# Nanobody variants against the UPF0235 protein VR64_06845

The target is the UPF0235 protein VR64_06845, from Desulfobacterales.

Target sequence: MFETQFTSDGVTFWVLVQPRASKKEIVGLHQDALKIKLTAPPVEGAANKQCIEVLADALERPKTTLTIIAGLTNRRKQVLVQARHGTMAAAEKEAVRQRLEYMAHPKK

Starting nanobody, numbered sequentially along the chain: QLQLVESGGGLVQAGGSMRLSCAASRNVQFLVVGWHRQAPGKQRELVAKIFSSHADYADSVKGRFTISRDNTKNTVYLQMNSLKVEDTAVYYCAAGVYPDVPKYWGQGTQVTVSS

This is the structural model for those sequences.
Amino acid sequence: MFETQFTSDGVTFWVLVQPRASKKEIVGLHQDALKIKLTAPPVEGAANKQCIEVLADALERPKTTLTIIAGLTNRRKQVLVQARHGTMAAAEKEAVRQRLEYMAHPKK
Amino acid sequence: QLQLVESGGGLVQAGGSMRLSCAASRNVQFLVVGWHRQAPGKQRELVAKIFSSHADYADSVKGRFTISRDNTKNTVYLQMNSLKVEDTAVYYCAAGVYPDVPKYWGQGTQVTVSS
Repeated sequence: MFETQFTSDGVTFWVLVQPRASKKEIVGLHQDALKIKLTAPPVEGAANKQCIEVLADALERPKTTLTIIAGLTNRRKQVLVQARHGTMAAAEKEAVRQRLEYMAHPKK
Repeated sequence: QLQLVESGGGLVQAGGSMRLSCAASRNVQFLVVGWHRQAPGKQRELVAKIFSSHADYADSVKGRFTISRDNTKNTVYLQMNSLKVEDTAVYYCAAGVYPDVPKYWGQGTQVTVSS
């Protein structure tokens, strides 16, 4: 089951990163996480930077609204999505959740 | 801002094939890009969509149409085979983050299938 959480700061979810892939790809659900293939090498910072770039593109949001809040040196990472300014409204949280749900289950 | 420009439409005989192109002004790999069509007097309908490596099709075109994307050209294609008169419509390229509420639309390209 894909797991998203609403917090006071925004929306959190888990990703599973596969580095050194032949192409970038949002694969879909893997257990409770969104699986993402990256071309970046598995060196500190490179995979994290590309992970944020892919997610920002897919959410159509600025990179500065996304932060890896856990798992910085781990393939399994927790990502926080925040509002551009101030507190994220409930409607924006739900919109982000719906997009993440589609990315996890793109056949729906 | 994203601009979408369709091309490749025209007249084709039933049973024939045609490929539509949708040129995007930037990379659209991680948006939902879809082909919609509208026949005269009918509502616009989604016929195919692509997101990352995932493609999906309306039942009426499954097995006959193929959607694909070339990220080096920022172009999405619709290959239409075994065309039928009922495929006659204006075909629109559309993109967004949500599959059923596209944000960006092209101006359309006419496909006419003659018997």

Nothing here has been measured: the structures and all effects on binding are a model's predictions.

1. We begin with V97W in the binder's CDR3, where the valine rests against target R99 and hydrogen-bonds to it through the backbone. The variant scores far below the start, which remains our baseline. The tryptophan keeps those contacts and adds a hydrogen bond to target E60, but binder Y98 loses its bond to the backbone of target A95, and binder Y104 no longer lies against E60. The large ring may be unsettling its neighbours.

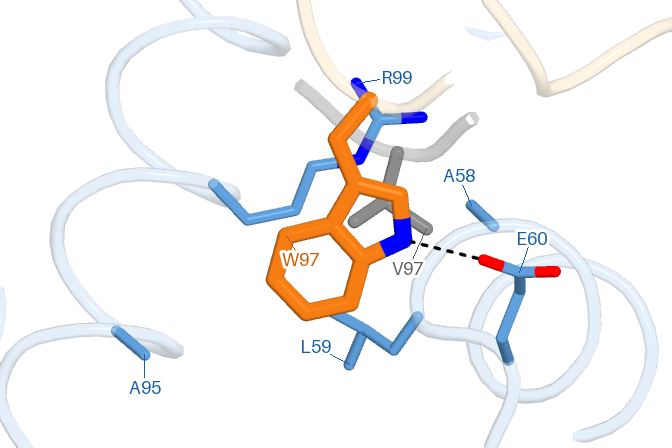
V97W near target L59, E60, A95 and R99, with the old side chain in gray, the new one in orange and target residues in blue. Each close-up shows one of several predicted models, with close polar atoms joined by dashes; the text follows the consensus of the predictions, so the two can differ.

2. Next comes L31E in CDR1, replacing a leucine that only grazes target D57, E60 and R99. This substitution is expected to hurt badly. The model cannot place the binder with confidence, and one plausible cause is repulsion between the glutamate and the target's two nearby acids.

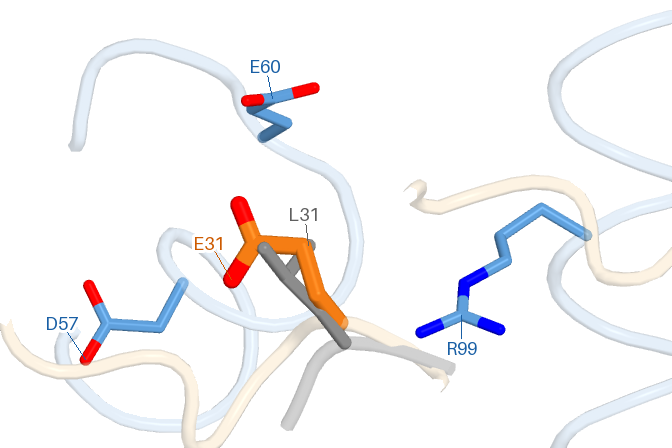
L31E laid onto the baseline's pose, beside target D57, E60 and R99.

3. L31K puts a positive charge at the same spot, where the leucine skirts target D57, E60 and R99. It scores well below the baseline, again without a reliable bound structure. Since both charges fare poorly, repulsion by the acids cannot be the whole story; perhaps the leucine helps shape its own loop.

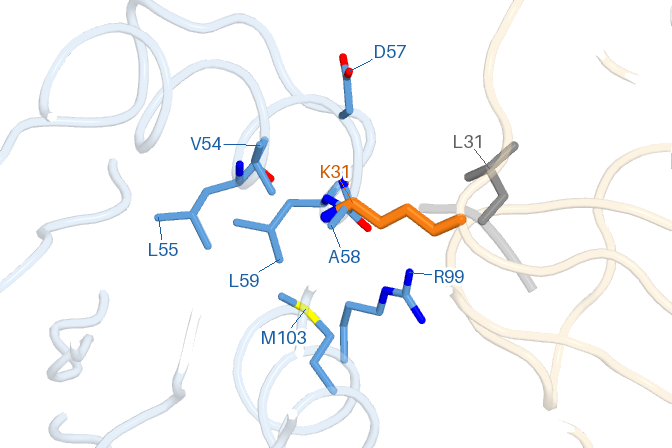
L31K superimposed on the baseline's pose, near target D57, A58, L59 and R99.

4. F30M changes a CDR1 phenylalanine that nestles among target K24, E25, I26, V54, D57 and A58, with its backbone bonded to target R99. The result falls far below the baseline. No dependable placement emerges, which suggests that a flexible methionine cannot fill this pocket as a flat, rigid ring does.

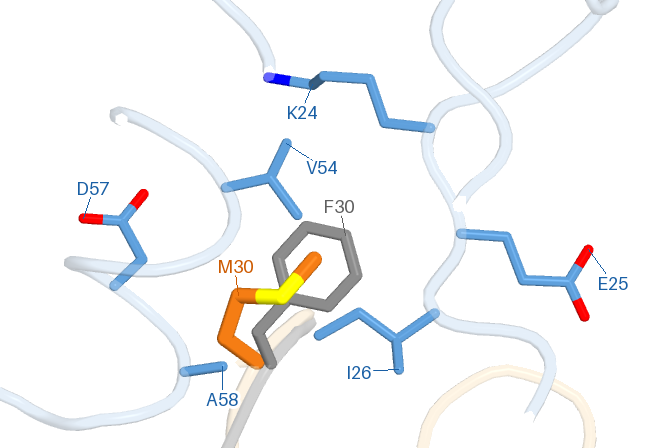
F30M among target K24, E25, I26, V54, D57 and A58.

5. In CDR3, Y98L replaces a tyrosine that lies along target Q98 and R99 and hydrogen-bonds to the backbone of target A95. The variant scores above the baseline and takes its place. Leucine gives up the hydrogen bond and settles against target Q98 and Y102. A compact nonpolar side chain probably fits this helix face well enough to outweigh the lost bond.

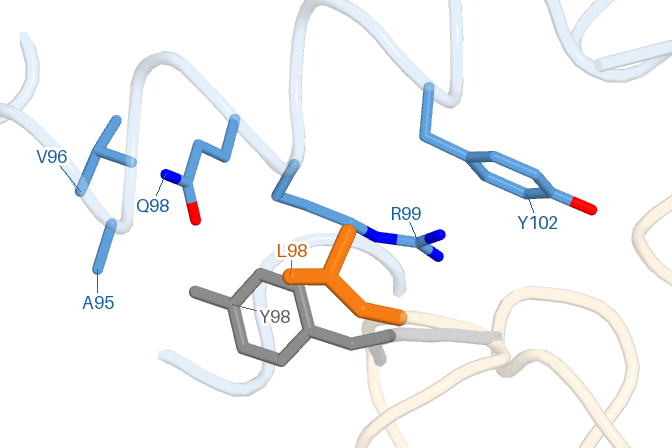
Y98L alongside target A95, Q98, R99 and Y102.

6. With Y98L carried forward, this round tries F30L, at the ring seated between the target's K24 to I26 stretch and its helical V54, D57 and A58. The substitution is expected to hurt a great deal. The binding arrangement becomes uncertain, so it seems that hydrophobicity is not enough without phenylalanine's size and shape.

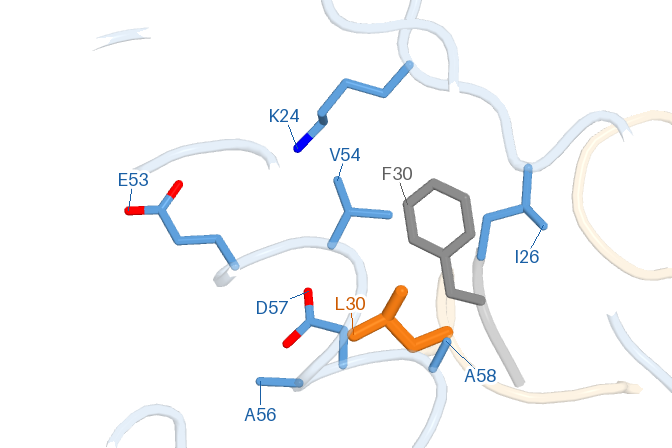
F30L laid onto the baseline's pose, among target K24, I26, V54, D57 and A58.

7. F30Y adds a hydroxyl to that ring, whose target partners include K24, E25, I26 and V54. It scores far below the baseline. Tyrosine stays in the pocket but loses target K24 and E25, while binder S53 and H54 give up contacts with target E25 and I26, respectively. The pocket likely has little room for a polar tip, and accommodating one may disturb CDR2.

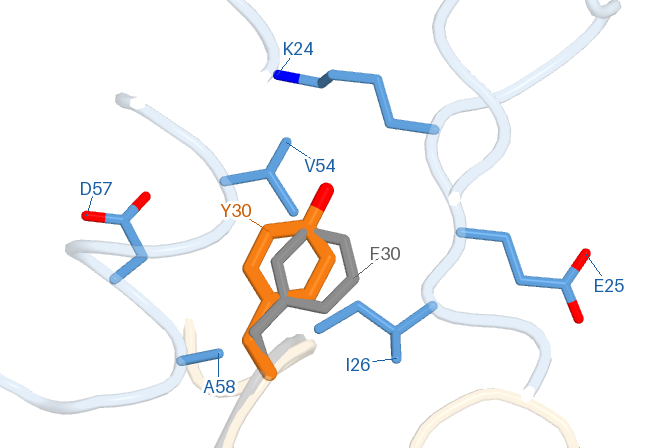
F30Y with target K24, E25, I26, V54, D57 and A58.

8. F30H offers a smaller, more polar ring where phenylalanine meets target I26, V54, A58 and their neighbours. The model expects it to hurt severely and finds no trustworthy arrangement of the two proteins. Taken together, the substitutions here point to a pocket that needs a ring both full-sized and nonpolar.

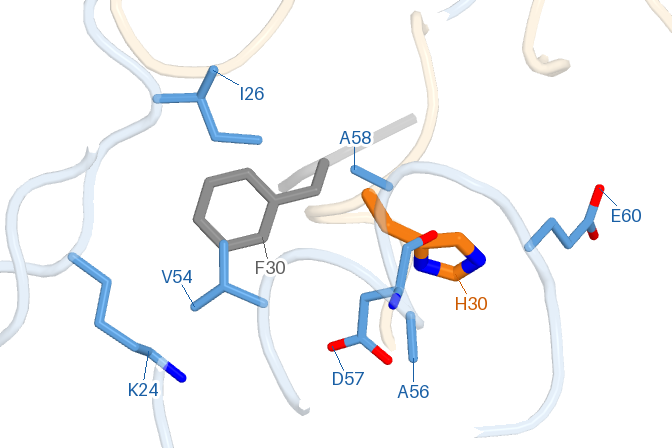
F30H overlaid on the baseline's pose, near target K24, I26, V54, D57 and A58.

9. L31Y brings an aromatic side chain to the CDR1 position that brushes target D57, E60 and R99. This variant lands far below the baseline. The tyrosine leans on target E60 and hydrogen-bonds to it, and binder K103 gains a salt bridge there too. However, binder H54 loses its bonds to the backbone of target I26 and V27, and binder S53 stops pressing against target E25. The local gain appears to come at CDR2's expense.

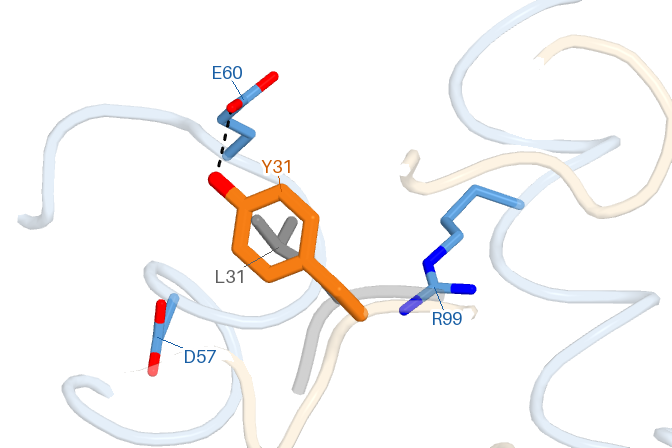
L31Y next to target D57, E60 and R99.

10. Now V97W is made on the current baseline, where the valine still touches target R99 and bonds to it through the backbone. It is expected to help, and the variant becomes the baseline. The tryptophan hydrogen-bonds to target E60 and tucks against target L59, A95, V96 and R99, although binder F30, F51 and H54 shed some contact. Only Y98L separates this background from that of the first round, so the smaller neighbour plausibly lets the ring settle between the target's helices.

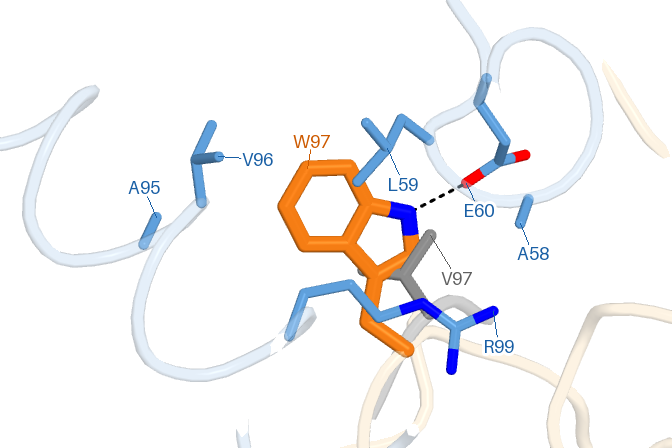
V97W among target L59, E60, A95, V96 and R99.

11. Moving to CDR2, F51I replaces a phenylalanine that covers target I26, Y102, M103 and P106. The variant scores far below the baseline, and its position on the target is left in doubt. A shorter, branched isoleucine presumably cannot span this broad hydrophobic patch.

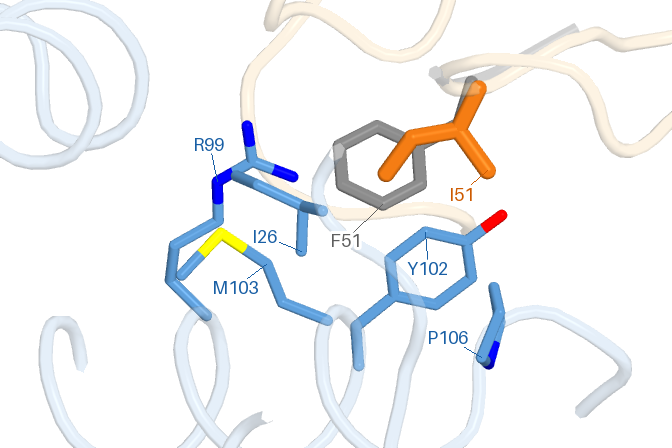
F51I laid onto the baseline's pose, facing target I26, Y102, M103 and P106.

12. Y104K exchanges a CDR3 tyrosine that hydrogen-bonds to target E60. The substitution is expected to hurt. The new lysine makes no lasting contact with the target, although the adjacent binder K103 forms a salt bridge with E60. That charge pair apparently does not make up for a well-placed tyrosine.

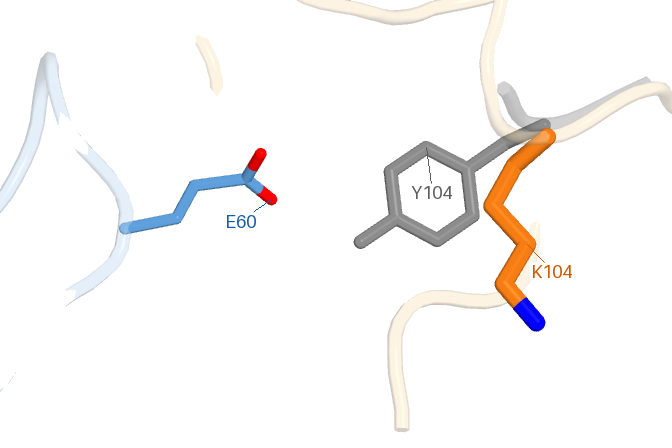
Y104K shown with target E60.

13. A55I enlarges a CDR2 alanine that has no consistent contact with the target. It scores above the baseline and is carried forward. The isoleucine does not engage the target either, but neighbouring binder H54 regains a hydrogen bond to the backbone of target I26, lost in round 10. The branched side chain may steady the loop, an indirect effect that the contacts alone cannot establish.

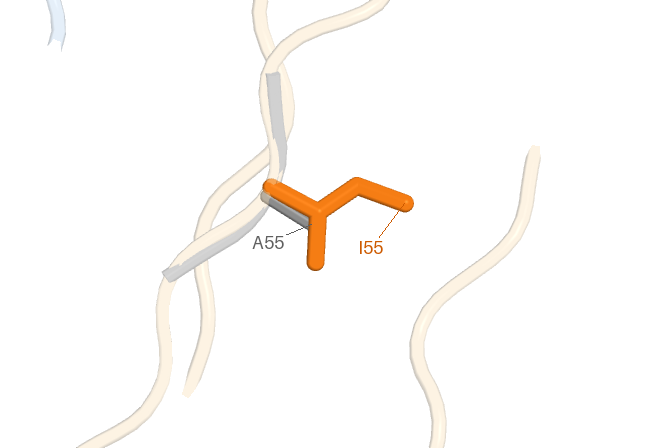
A55I, with no target residue close enough to be drawn.

14. H54V alters that CDR2 histidine, which bonds to the backbone of target I26 and V27 and rests on target P106. The outcome is far below the baseline. Valine touches target P106 and K107, but the hydrogen bonds are gone. Nonpolar contact near the target's tail seems a poor trade for a polar grip on its strand.

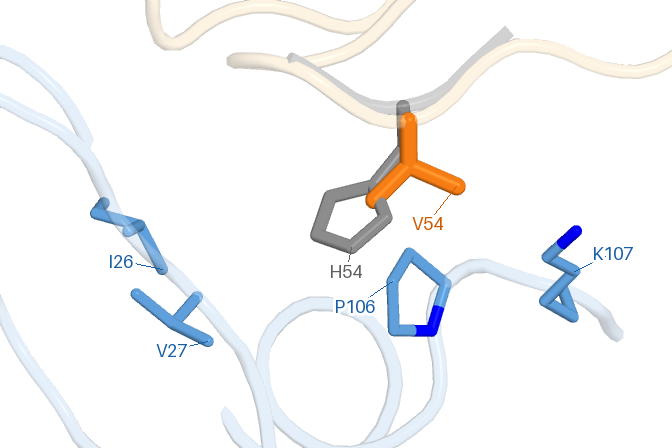
H54V beside target I26, V27, P106 and K107.

15. S53R lengthens a CDR2 serine that sits against target E25 and hydrogen-bonds to it. It is expected to hurt substantially. Arginine forms a salt bridge with E25 and reaches target V27, but it also approaches the positive target K37, while binder S52 and H54 each lose a contact with target I26. Repulsion and bulk probably cost more than the salt bridge returns.

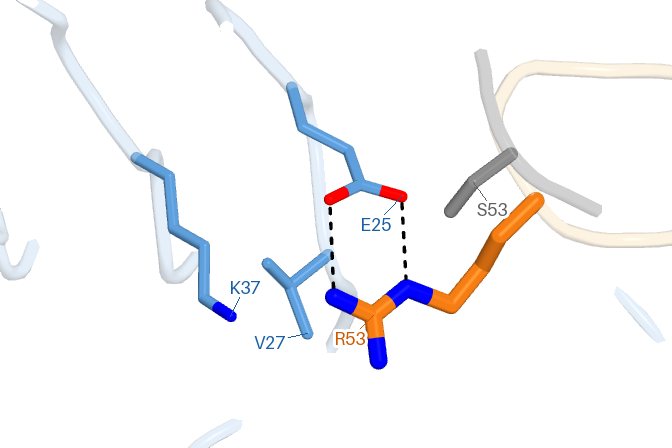
S53R near target E25, V27 and K37.

16. D56G removes the side chain of a CDR2 aspartate that only skims target K107 and K108. The variant scores about level with the baseline, which stays as it is. Glycine has no stable target contact, and binder S52 no longer presses on target I26. The aspartate's loose approach to the lysines likely contributes little.

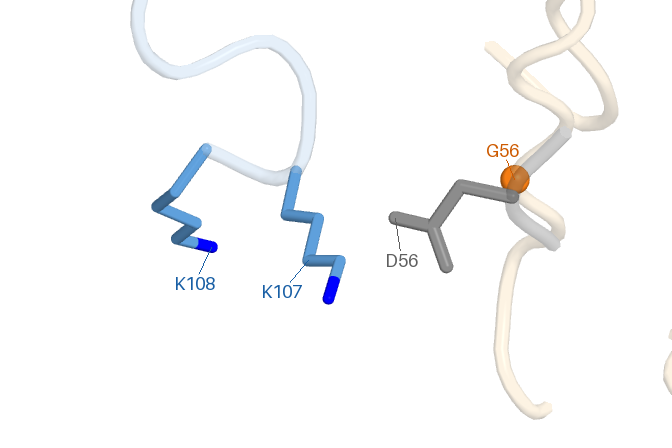
D56G with target K107 and K108.

The best design in this series combines Y98L, V97W and A55I. It scores far above the start, and its interface is predicted with confidence.

Final nanobody: QLQLVESGGGLVQAGGSMRLSCAASRNVQFLVVGWHRQAPGKQRELVAKIFSSHIDYADSVKGRFTISRDNTKNTVYLQMNSLKVEDTAVYYCAAGWLPDVPKYWGQGTQVTVSS

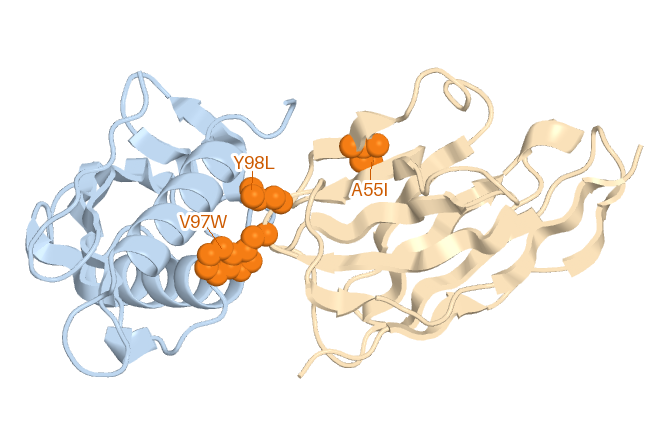
The whole final complex, with the target in pale blue, the binder in pale orange and the side chains changed by A55I, V97W and Y98L as orange spheres.

So what does this target want from a binder? The predictions favor two phenylalanine anchors: binder F30 in the pocket around target I26, V54 and A58, and binder F51 across target I26, Y102, M103 and P106. Along the target's E25 to V27 strand, they favor the hydrogen bonds of binder S52, S53 and H54, with isoleucine preferred over alanine next door at 55. In CDR3, they favor leucine at 98 and, with that leucine present, tryptophan at 97. Target E60 is held by a salt bridge from binder R26 and hydrogen bonds from binder W97 and Y104.

The predictions argue against replacing either anchor, putting a charge or a tyrosine in place of binder L31, trading binder Y104 for lysine, or pairing W97 with tyrosine at 98. They also disfavor bulky positive charge at binder 53, near target K37, and changes that strip binder H54 of all its bonds to the target strand, even when new contacts appear in return.